# Editing a minibinder against a Puniceibacterium heat shock protein

The target was a heat shock protein from Puniceibacterium sp. IMCC21224, or possibly one domain of it: MWRALFLCSLMLSACAADETVFSYGAGERTWELQAVNGAPFPAKVALMFPRPGRIEGQGPCNRFSAAQRVPYPWFEAGPLIVTRLSCPDQQAEAQFLDLLSRMELARVDGDRLILSVWDGDELVFILRPDD

The starting design was a minibinder of 73 residues: QYYIYKVRADGKNYILYASRELDPKDTRYARAILEDEDGVTYPAKAKLKPDGKTIDIEYLKDGVIHAKDFEIV

Structure prediction before any mutation:
């Protein structure tokens, strides 16, 4: 009797765990892009993880979204869905979206979110201060 | 969601959590996580060698990529 109840509880717990960056400190927070490869980025970019498995964000021109289903510390943006507005910073936006689509690793370090490739580019975001 | 391999190198035991089952015929590295004896985890890439007993693991520790062979135990 006791062991049967214990096993049922364990099976239910195992089915509920989120392993994505959402559950490792990034979830339900707004991350502002500060640097690309250590250099300040010349446009406003916000990145969010509104729920497990999802990316949402705001570039200088457009909103974007994608799936993100690989487990932390790995990162992978699925195909990006992007609105189709033009603005003066559209070239910087395209650069950012291209970089985001190639990121392979995530690290959440206090108020910093670092996205990187295995051996290359790095995006550093900072937690948006409260209004 | 992970395939687990108990592996050994340099007199130490590790746990490798691979994103897919490793196949000695597959020349591609799989995404993985390497856990040391202290429970510290590192992002890793893993490939099972043709001998079916040795895993070639690259792992990121303190900003440095390490590469070596681990024996399945």
């Amino acid at each position: 009797m006791w062991r049967a109840l214990f096993l049922c509880s364990l099976m239910l717990s195992a089915c509920a765990a989120d392993e994505t960056v959402f559950s490792y400190g990034a979830g339900e927070r707004t991350w502002e892009l500060q640097a690309v490869n250590g250099a300040p980025f010349p446009a406003k970019v916000a990145l969010m993880f509104p729920r497990p498995g999802r990316i949402e964000g705001q570039g200088p021109c457009n909103r974007f979204s994608a799936a993100q289903r690989v487990p932390y510390p790995w990162f992978e943006a699925g195909p990006l869905i992007v609105t189709r507005l033009s603005c003066p910073d559209q070239q910087a936006e395209a650069q950012f979206l291209d970089l985001l689509s190639r990121m392979e690793l995530a690290r959440v370090d206090g108020d910093r979110l670092i996205l990187s490739v295995w051996d290359g580019d790095e995006l550093v975001f900072i937690l948006r201060p409260d209004d | 969601q992970y395939y687990i391999y108990k592996v050994r190198a340099d007199g130490k035991n590790y746990i490798l959590y691979a994103s897919r089952e490793l196949d000695p015929k597959d020349t591609r590295y799989a995404r993985a996580i390497l856990e040391d004896e202290d429970g510290v985890t590192y992002p890793a890439k893993a490939k099972l060698k043709p001998d079916g007993k040795t895993i070639d693991i690259e792992y990121l520790k303190d900003g440095v990529i390490h590469a070596k062979d681990f024996e399945i135990v």

The site centred on two target loops, one bearing P73, W74 and E76, the other W118 and D119, with L105 on a nearby strand. The backbone of binder A32 hydrogen-bonded to target W74, and binder R31 formed a salt bridge with target E76. Binder I33, P43, K45, L60 and I65 lay against the site's proline and tryptophan rings.

All structures and outcomes here were computed, and remain plausible predictions untested by experiment. Each variant was made from, and compared with, the best design up to that point, called the parent.

## R to E at position 31, E to D at position 58

Binder R31 rested on target W74 while pairing with E76, and binder E58 grazed target W118. Replacing both was predicted to be severely damaging. No reliable bound arrangement emerged. Glutamate at 31 may have been repelled by target E76, although its effect could not be separated from the shortening at 58.

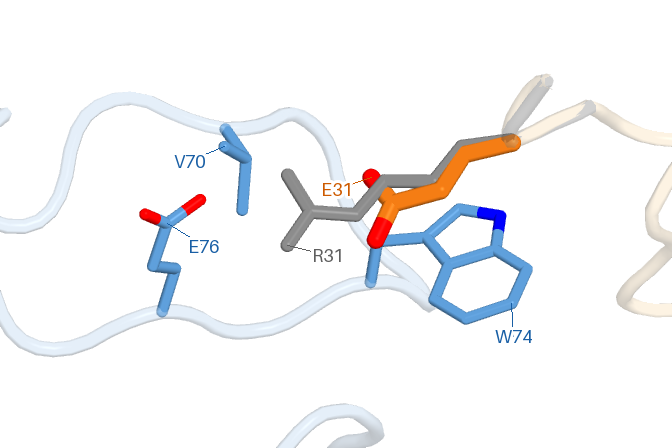
R to E at position 31 near target V70, W74 and E76, overlaid on the parent's pose, with the old side chain gray, the new one orange and target residues blue. Here and below, any dashes link polar atoms that lie close in one sampled model; the text counts only contacts that most of the models share.

## K to Q at position 6, L to K at position 60

Binder K6 had no lasting contact with the target, whereas L60 lay against target W118. The pair of edits was predicted to be advantageous, and the variant became the parent.

K60 kept the packing and added a hydrogen bond to the backbone of target W118, while binder K45 gained a salt bridge with target E104. Q6 made no stable contact, so K60 was the likelier contributor. Lysine can lay its hydrocarbon stem along a ring and still reach a carbonyl with its amine.

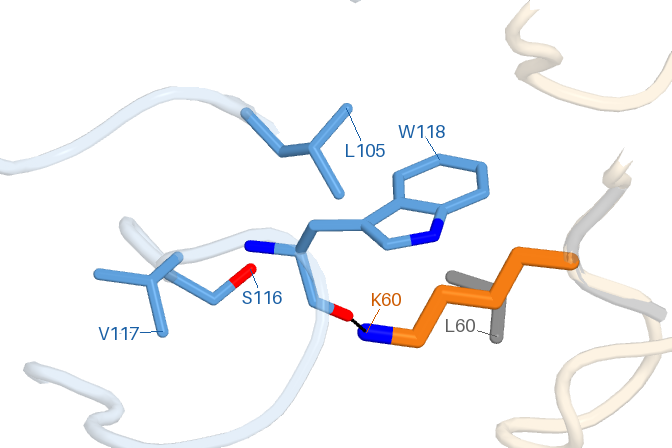
L to K at position 60 near target L105, V117 and W118, with the old binder overlaid on the new pose.

## E to Q at position 58, Y to F at position 59

In this parent, binder E58 hydrogen-bonded to target W118, which binder Y59 only brushed. These edits were predicted to be tolerated, with essentially no change, and the parent was retained. Q58 preserved the hydrogen bond, suggesting that it needed no negative charge, and F59 remained peripheral.

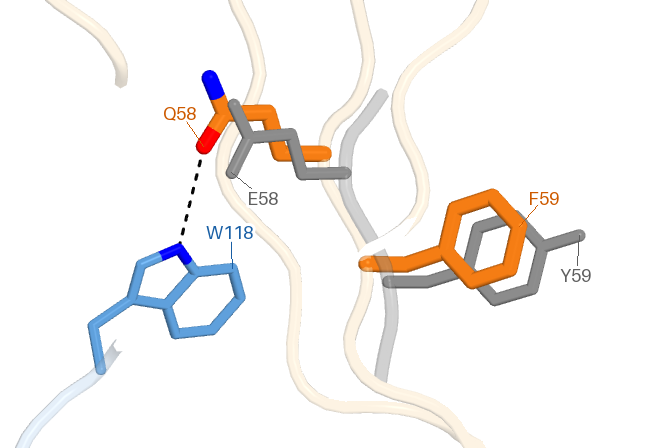
E to Q at position 58 and Y to F at position 59, beside target W118.

## Y to W at position 2, Y to Q at position 17

Binder Y2 skimmed target P71 and Y72, and binder Y17 had no consistent partner. Predicted to be advantageous, both edits were carried forward.

W2 settled against target P71, plausibly because its larger ring covered the proline better, while Q17 stayed out of the interface. The binder also shifted: K25 and K60 gained hydrogen bonds to the backbones of target R102 and V117, respectively. Target E104 lost its bridge to binder K45 and came near the like-charged binder D23.

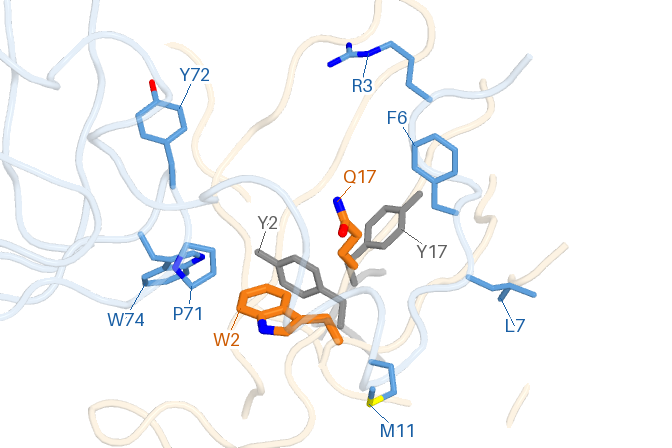
Y to W at position 2 and Y to Q at position 17, with target L7, P71, Y72 and W74.

## E to F at position 35, T to P at position 41, P to A at position 43, K to R at position 47

Of these binder residues, only P43 engaged the target, touching P73, W74, L105 and W118. The combination was predicted to be advantageous and supplied the next parent.

A43 kept contact with target P73 and W74. In a shifted pose, binder P41 reached target Y72, binder I33 reached target P71, and binder K60 reached target L105. Binder K25 traded its backbone bond for a salt bridge with target E104, binder D23 moved away from that acid, and binder R31 released target E76. A smaller residue at 43 may have let its neighbours approach, but no edit was isolated.

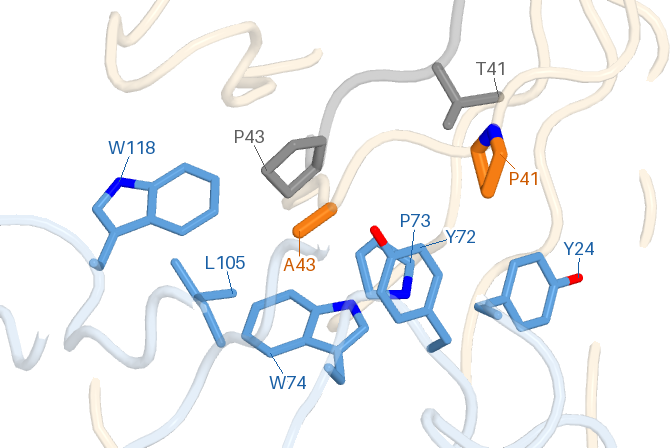
P to A at position 43 and T to P at position 41, with target Y72, P73, W74 and W118.

## K to R at position 60, D to I at position 62

Binder K60 contacted target L105 and W118 and bonded to the backbones of V117 and W118. Binder D62 grazed target R107. The edits were predicted to be strongly damaging.

R60 kept the packing but lost the bond to target V117, I62 found no stable partner, and binder K25 and R31 lost their bridges to target E104. Arginine's broad end group may have fitted the loop backbone less well than a compact amine, though the edit at 62 could also have mattered.

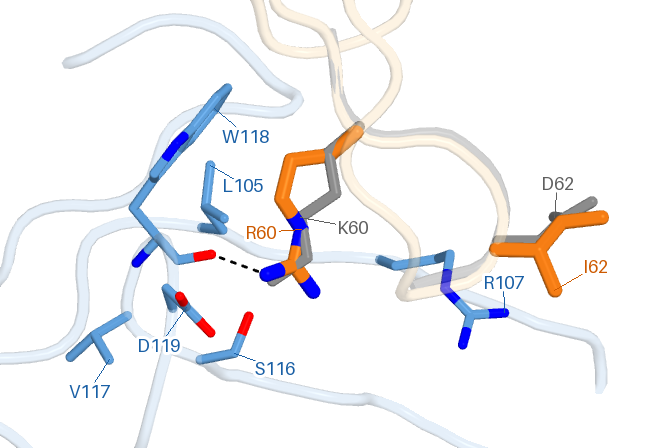
K to R at position 60 and D to I at position 62, with target L105, R107, V117 and W118.

## K to N at position 25, I to M at position 33, A to G at position 44, G to D at position 63

Binder K25 paired with target E104, and binder I33 covered target P71 and P73. Binder A44 lightly touched target W74 and W118, as binder G63 did target R107. This set was predicted to be highly damaging.

D63 gained a salt bridge with target R107, but N25 disengaged, M33 lost target P71, and binder K60 lost target L105. The new charge pair apparently could not offset these losses.

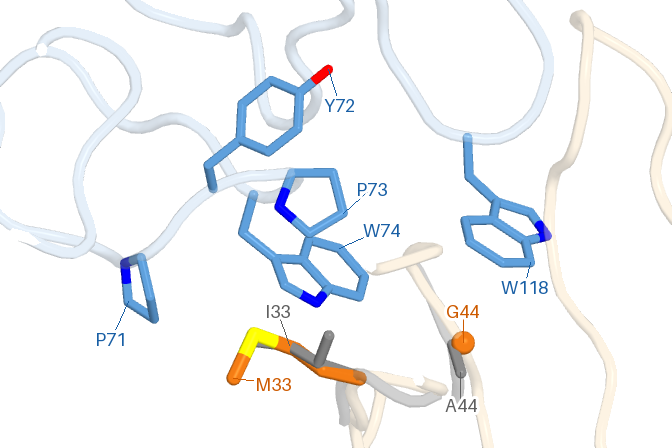
I to M at position 33 and A to G at position 44, with target P71, P73, W74 and W118.

## A to W at position 44, E to D at position 58

Binder A44 lay at the fringe of target W74 and W118, and binder E58 at that of W118. Together the edits were predicted to be damaging.

Despite its bulk, W44 added no packing, and D58 stayed marginal. The binder moved, bringing W2 and I33 onto target W74 and R31 back to target E76, while losing the bridges to target E104 and the contact of K60 with target L105. This mixed exchange offered no clear cause.

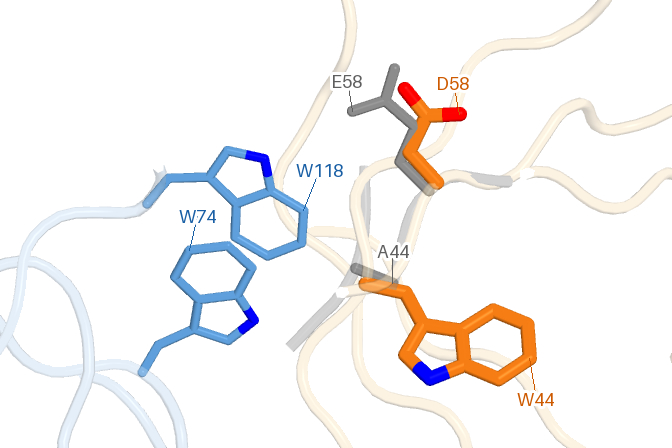
A to W at position 44 and E to D at position 58, with target W74 and W118.

## I to L at position 33, A to V at position 43

Binder I33 sat against target P71 and P73, and binder A43 against target P73 and W74. These modest chemical changes were predicted to be severely damaging.

V43 reached target W118, but the pose shifted, L33 lost both prolines and binder P41 left target Y72. Polar contacts were also reshuffled. The proline-rich loop probably required a particular shape as well as a hydrophobic partner.

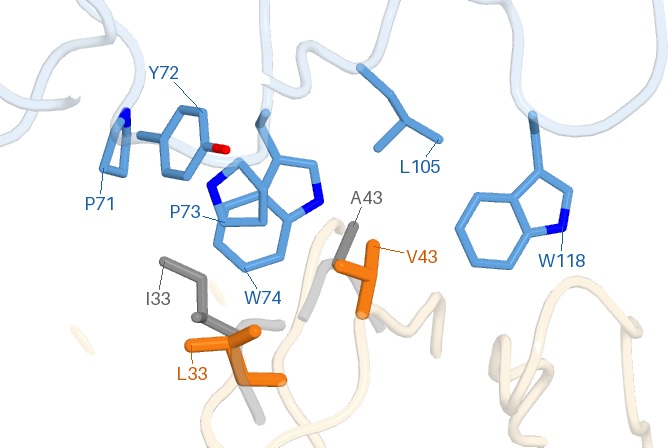
A to V at position 43 and I to L at position 33, with target P71, Y72, P73, W74 and W118.

## A to D at position 44, E to N at position 58

Both binder residues made glancing contact with target W118, and A44 also with target W74. The variant was predicted to be very damaging, and its pose was uncertain. Aspartate and asparagine are poor strand formers and may have unsettled the binder's sheet.

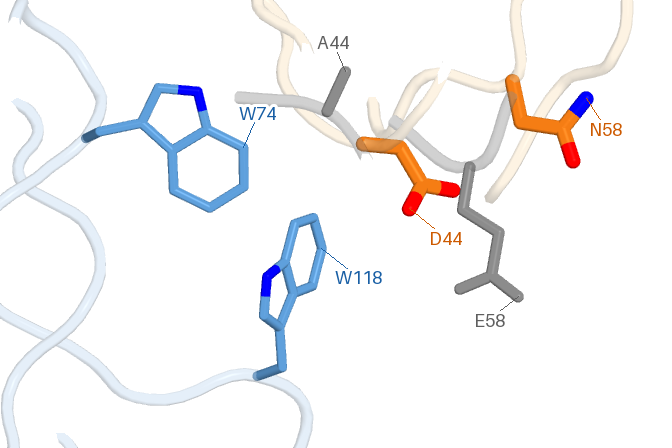
A to D at position 44 and E to N at position 58, with target W74 and W118.

## K to E at position 25, K to R at position 45, E to N at position 58, Y to R at position 59

Binder K25 bridged to target E104, and binder K45 lay against target W74 and W118. Binder E58 and Y59 just reached the latter ring. The four edits were predicted to be damaging.

E25 disengaged, R45 lost target W74, and binder I65 lost target D119, although binder I33 gained target W74. Charge reversal at 25 and poorer packing at 45 were both plausible causes.

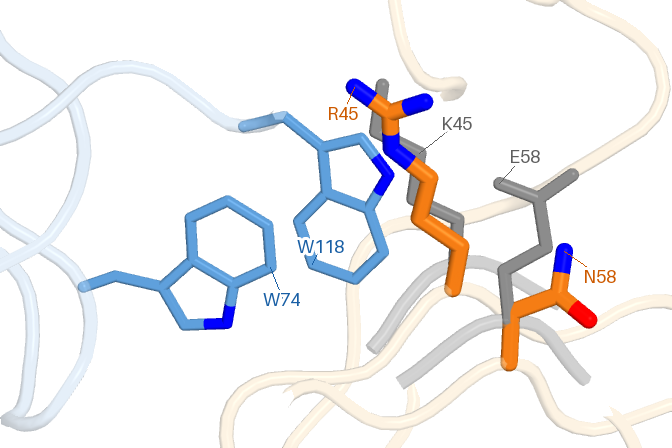
K to R at position 45 and E to N at position 58, with target W74 and W118.

## I to F at position 33, Y to S at position 42, K to R at position 60, D to F at position 62

Binder I33 covered the target prolines, and binder K60 held target L105, V117 and W118. Binder Y42 and D62 brushed target P73 and R107, respectively. Changing all four was predicted to be strongly damaging. Without a dependable pose, the loss could not be traced to particular contacts.

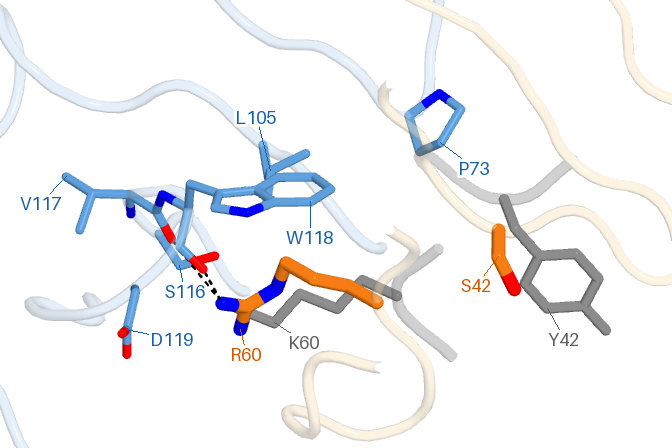
K to R at position 60 and Y to S at position 42, with target P73, L105, V117 and W118.

## A to V at position 43, A to G at position 44

Binder A43 fitted against target P73 and W74, while binder A44 scarcely met target W74 and W118. The pair was predicted to be highly damaging.

V43 again reached target W118 in a displaced pose. Binder I33 lost target P71, binder P41 lost target Y72, and binder D23 approached the like-charged target E104. Both valine variants thus loosened the hold on the same loop, suggesting that bulk at 43 acted as a wedge, although valine was never tried alone.

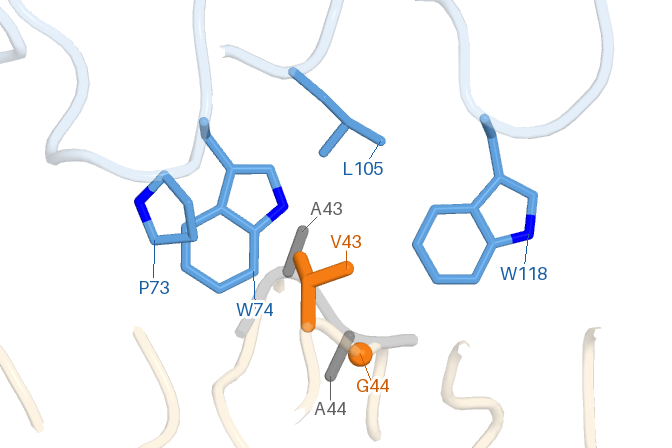
A to V at position 43 and A to G at position 44, with target P73, W74, L105 and W118.

## A to E at position 44, Y to M at position 59, K to R at position 60, D to M at position 62

Binder K60 bonded to the backbone of target V117 and W118, whereas binder A44, Y59 and D62 were peripheral. These edits were predicted to be severely damaging, and the binder could not be placed with confidence. Every variant with R60 fared badly, but each also replaced D62, leaving the two effects entangled.

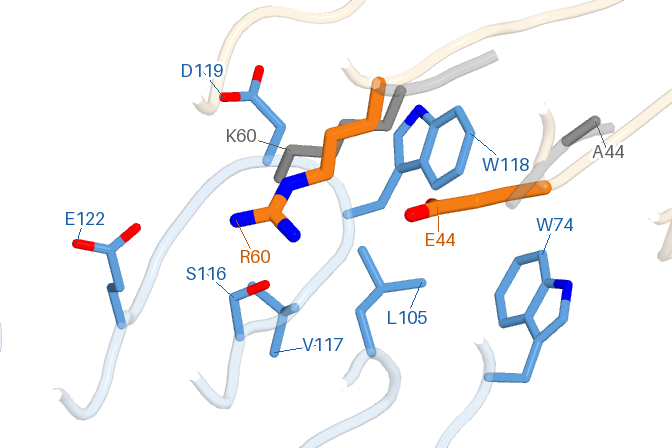
K to R at position 60 and A to E at position 44, overlaid on the parent's pose near target W74, L105, V117 and W118.

## K to S at position 45, G to M at position 63

Binder K45 spanned target W74 and W118, and binder G63 skirted target R107. Their replacement was predicted to be very damaging, with no trustworthy pose. Serine was probably too short to span the rings, and losing glycine may also have strained the binder's loop.

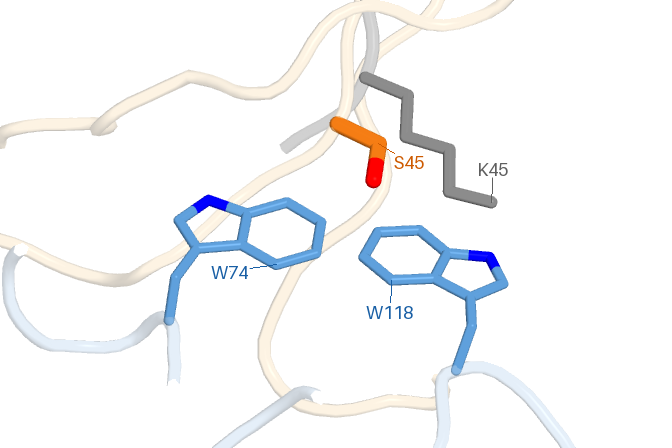
K to S at position 45, overlaid on the parent's pose beside target W74 and W118.

## A to L at position 32, V to K at position 64

Binder A32 bonded through its backbone to target W74, and binder V64 had no regular contact. The edits were predicted to be advantageous, and this variant became the parent.

L32 kept the backbone bond, and K64 stayed free. Binder R31 returned to target E76, binder E58 packed against and hydrogen-bonded to target W118, and the bridges to target E104 disappeared. Since neither new side chain gained a contact, the benefit was probably indirect, perhaps through better positioning of the strands.

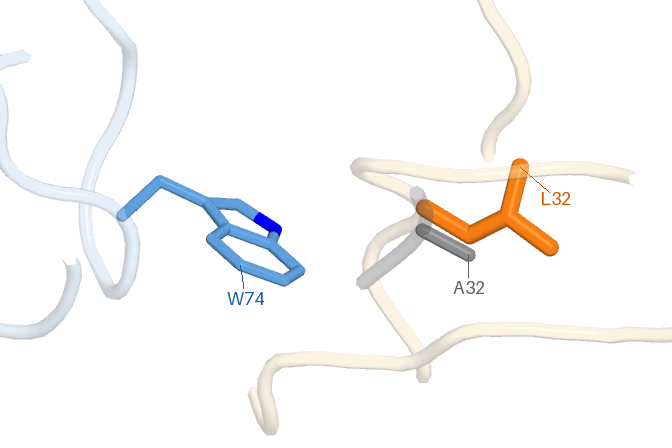
A to L at position 32, beside target W74.

## R to H at position 31, Y to I at position 42

Binder R31 lay on target W74 and paired with E76, while binder Y42 grazed target P73. This variant was predicted to be strongly damaging. H31 retained the ring contact but lost the salt bridge, and I42 remained marginal. Histidine, shorter and mostly uncharged, probably could not fill both of arginine's roles, though the edit at 42 may have contributed.

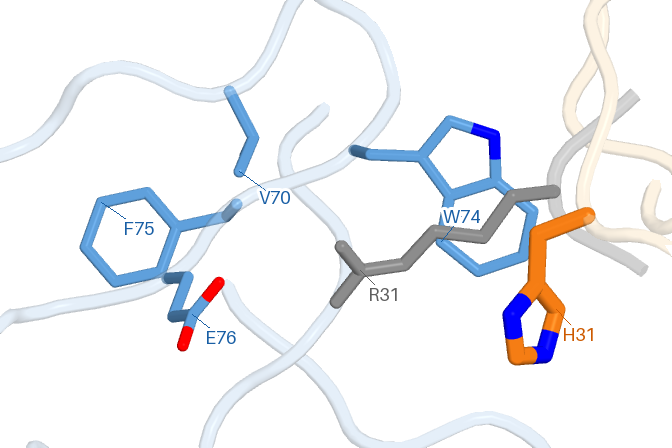
R to H at position 31, with target V70, W74, F75 and E76.

## L to V at position 32, K to S at position 45

Binder L32 supplied the backbone bond to target W74, and binder K45 contacted target W74 and W118. The edits were predicted to be damaging, so the parent stood.

V32 kept the bond, but S45 lost target W74 and hardly reached W118. Binder W2 left target P71, and binder R31 switched from target E76 to E104. Both serine variants were consistent with a need for length at 45, though neither isolated it.

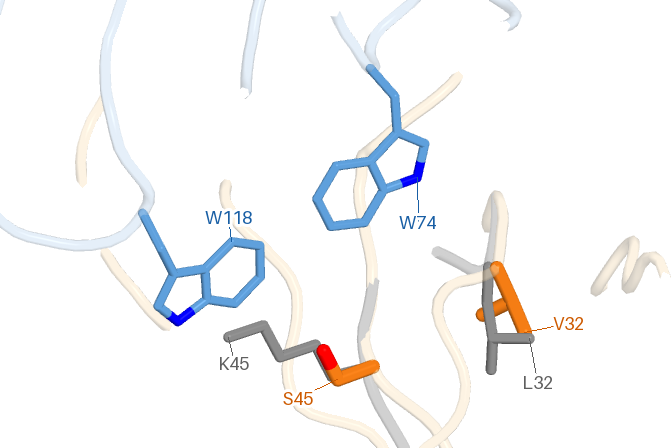
K to S at position 45 and L to V at position 32, with target W74 and W118.

## The final design and what the target favored

The best design was the variant that introduced L32 and K64: QWYIYQVRADGKNYILQASRELDPKDTRYARLILFDEDGVPYAAKARLKPDGKTIDIEYKKDGKIHAKDFEIV

It also carried W2, Q6, Q17, F35, P41, A43, R47 and K60. Relative to the start, the accumulated edits were predicted to be greatly advantageous, and the interface was modelled with confidence.

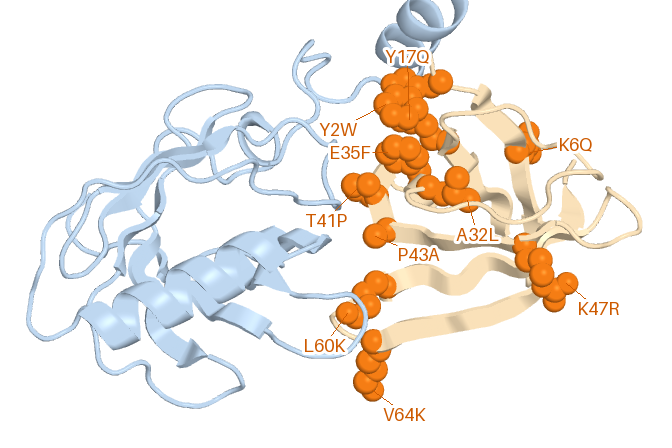
The final complex, with the target pale blue, the binder pale orange and side chains that differ from the start as orange spheres.

The predictions favored closely fitted nonpolar residues along the target loop from P71 to W74: tryptophan at binder position 2, isoleucine at 33, proline at 41 and a small alanine at 43, beside a backbone hydrogen bond from 32. In the final model, binder W2 also bonded to target E19, and binder I4 touched target L7.

Around the target tryptophans, they favored long side chains with polar ends. Arginine at 31 joined target W74 to E76, lysine at 45 spanned target W74 and W118, and lysine at 60 combined packing with bonds to the backbone of target V117 and W118. Glutamate or glutamine at 58 and isoleucine at 65 completed the cover of that ring.

They disfavored variants with valine at 43, other hydrophobic shapes at 33, shorter side chains at 31, 45 or 58, replacements for alanine at 44, or arginine at 60 with loss of D62. Salt bridges to target E104 appeared dispensable. Because edits always came in groups, these preferences remained inferences from combinations.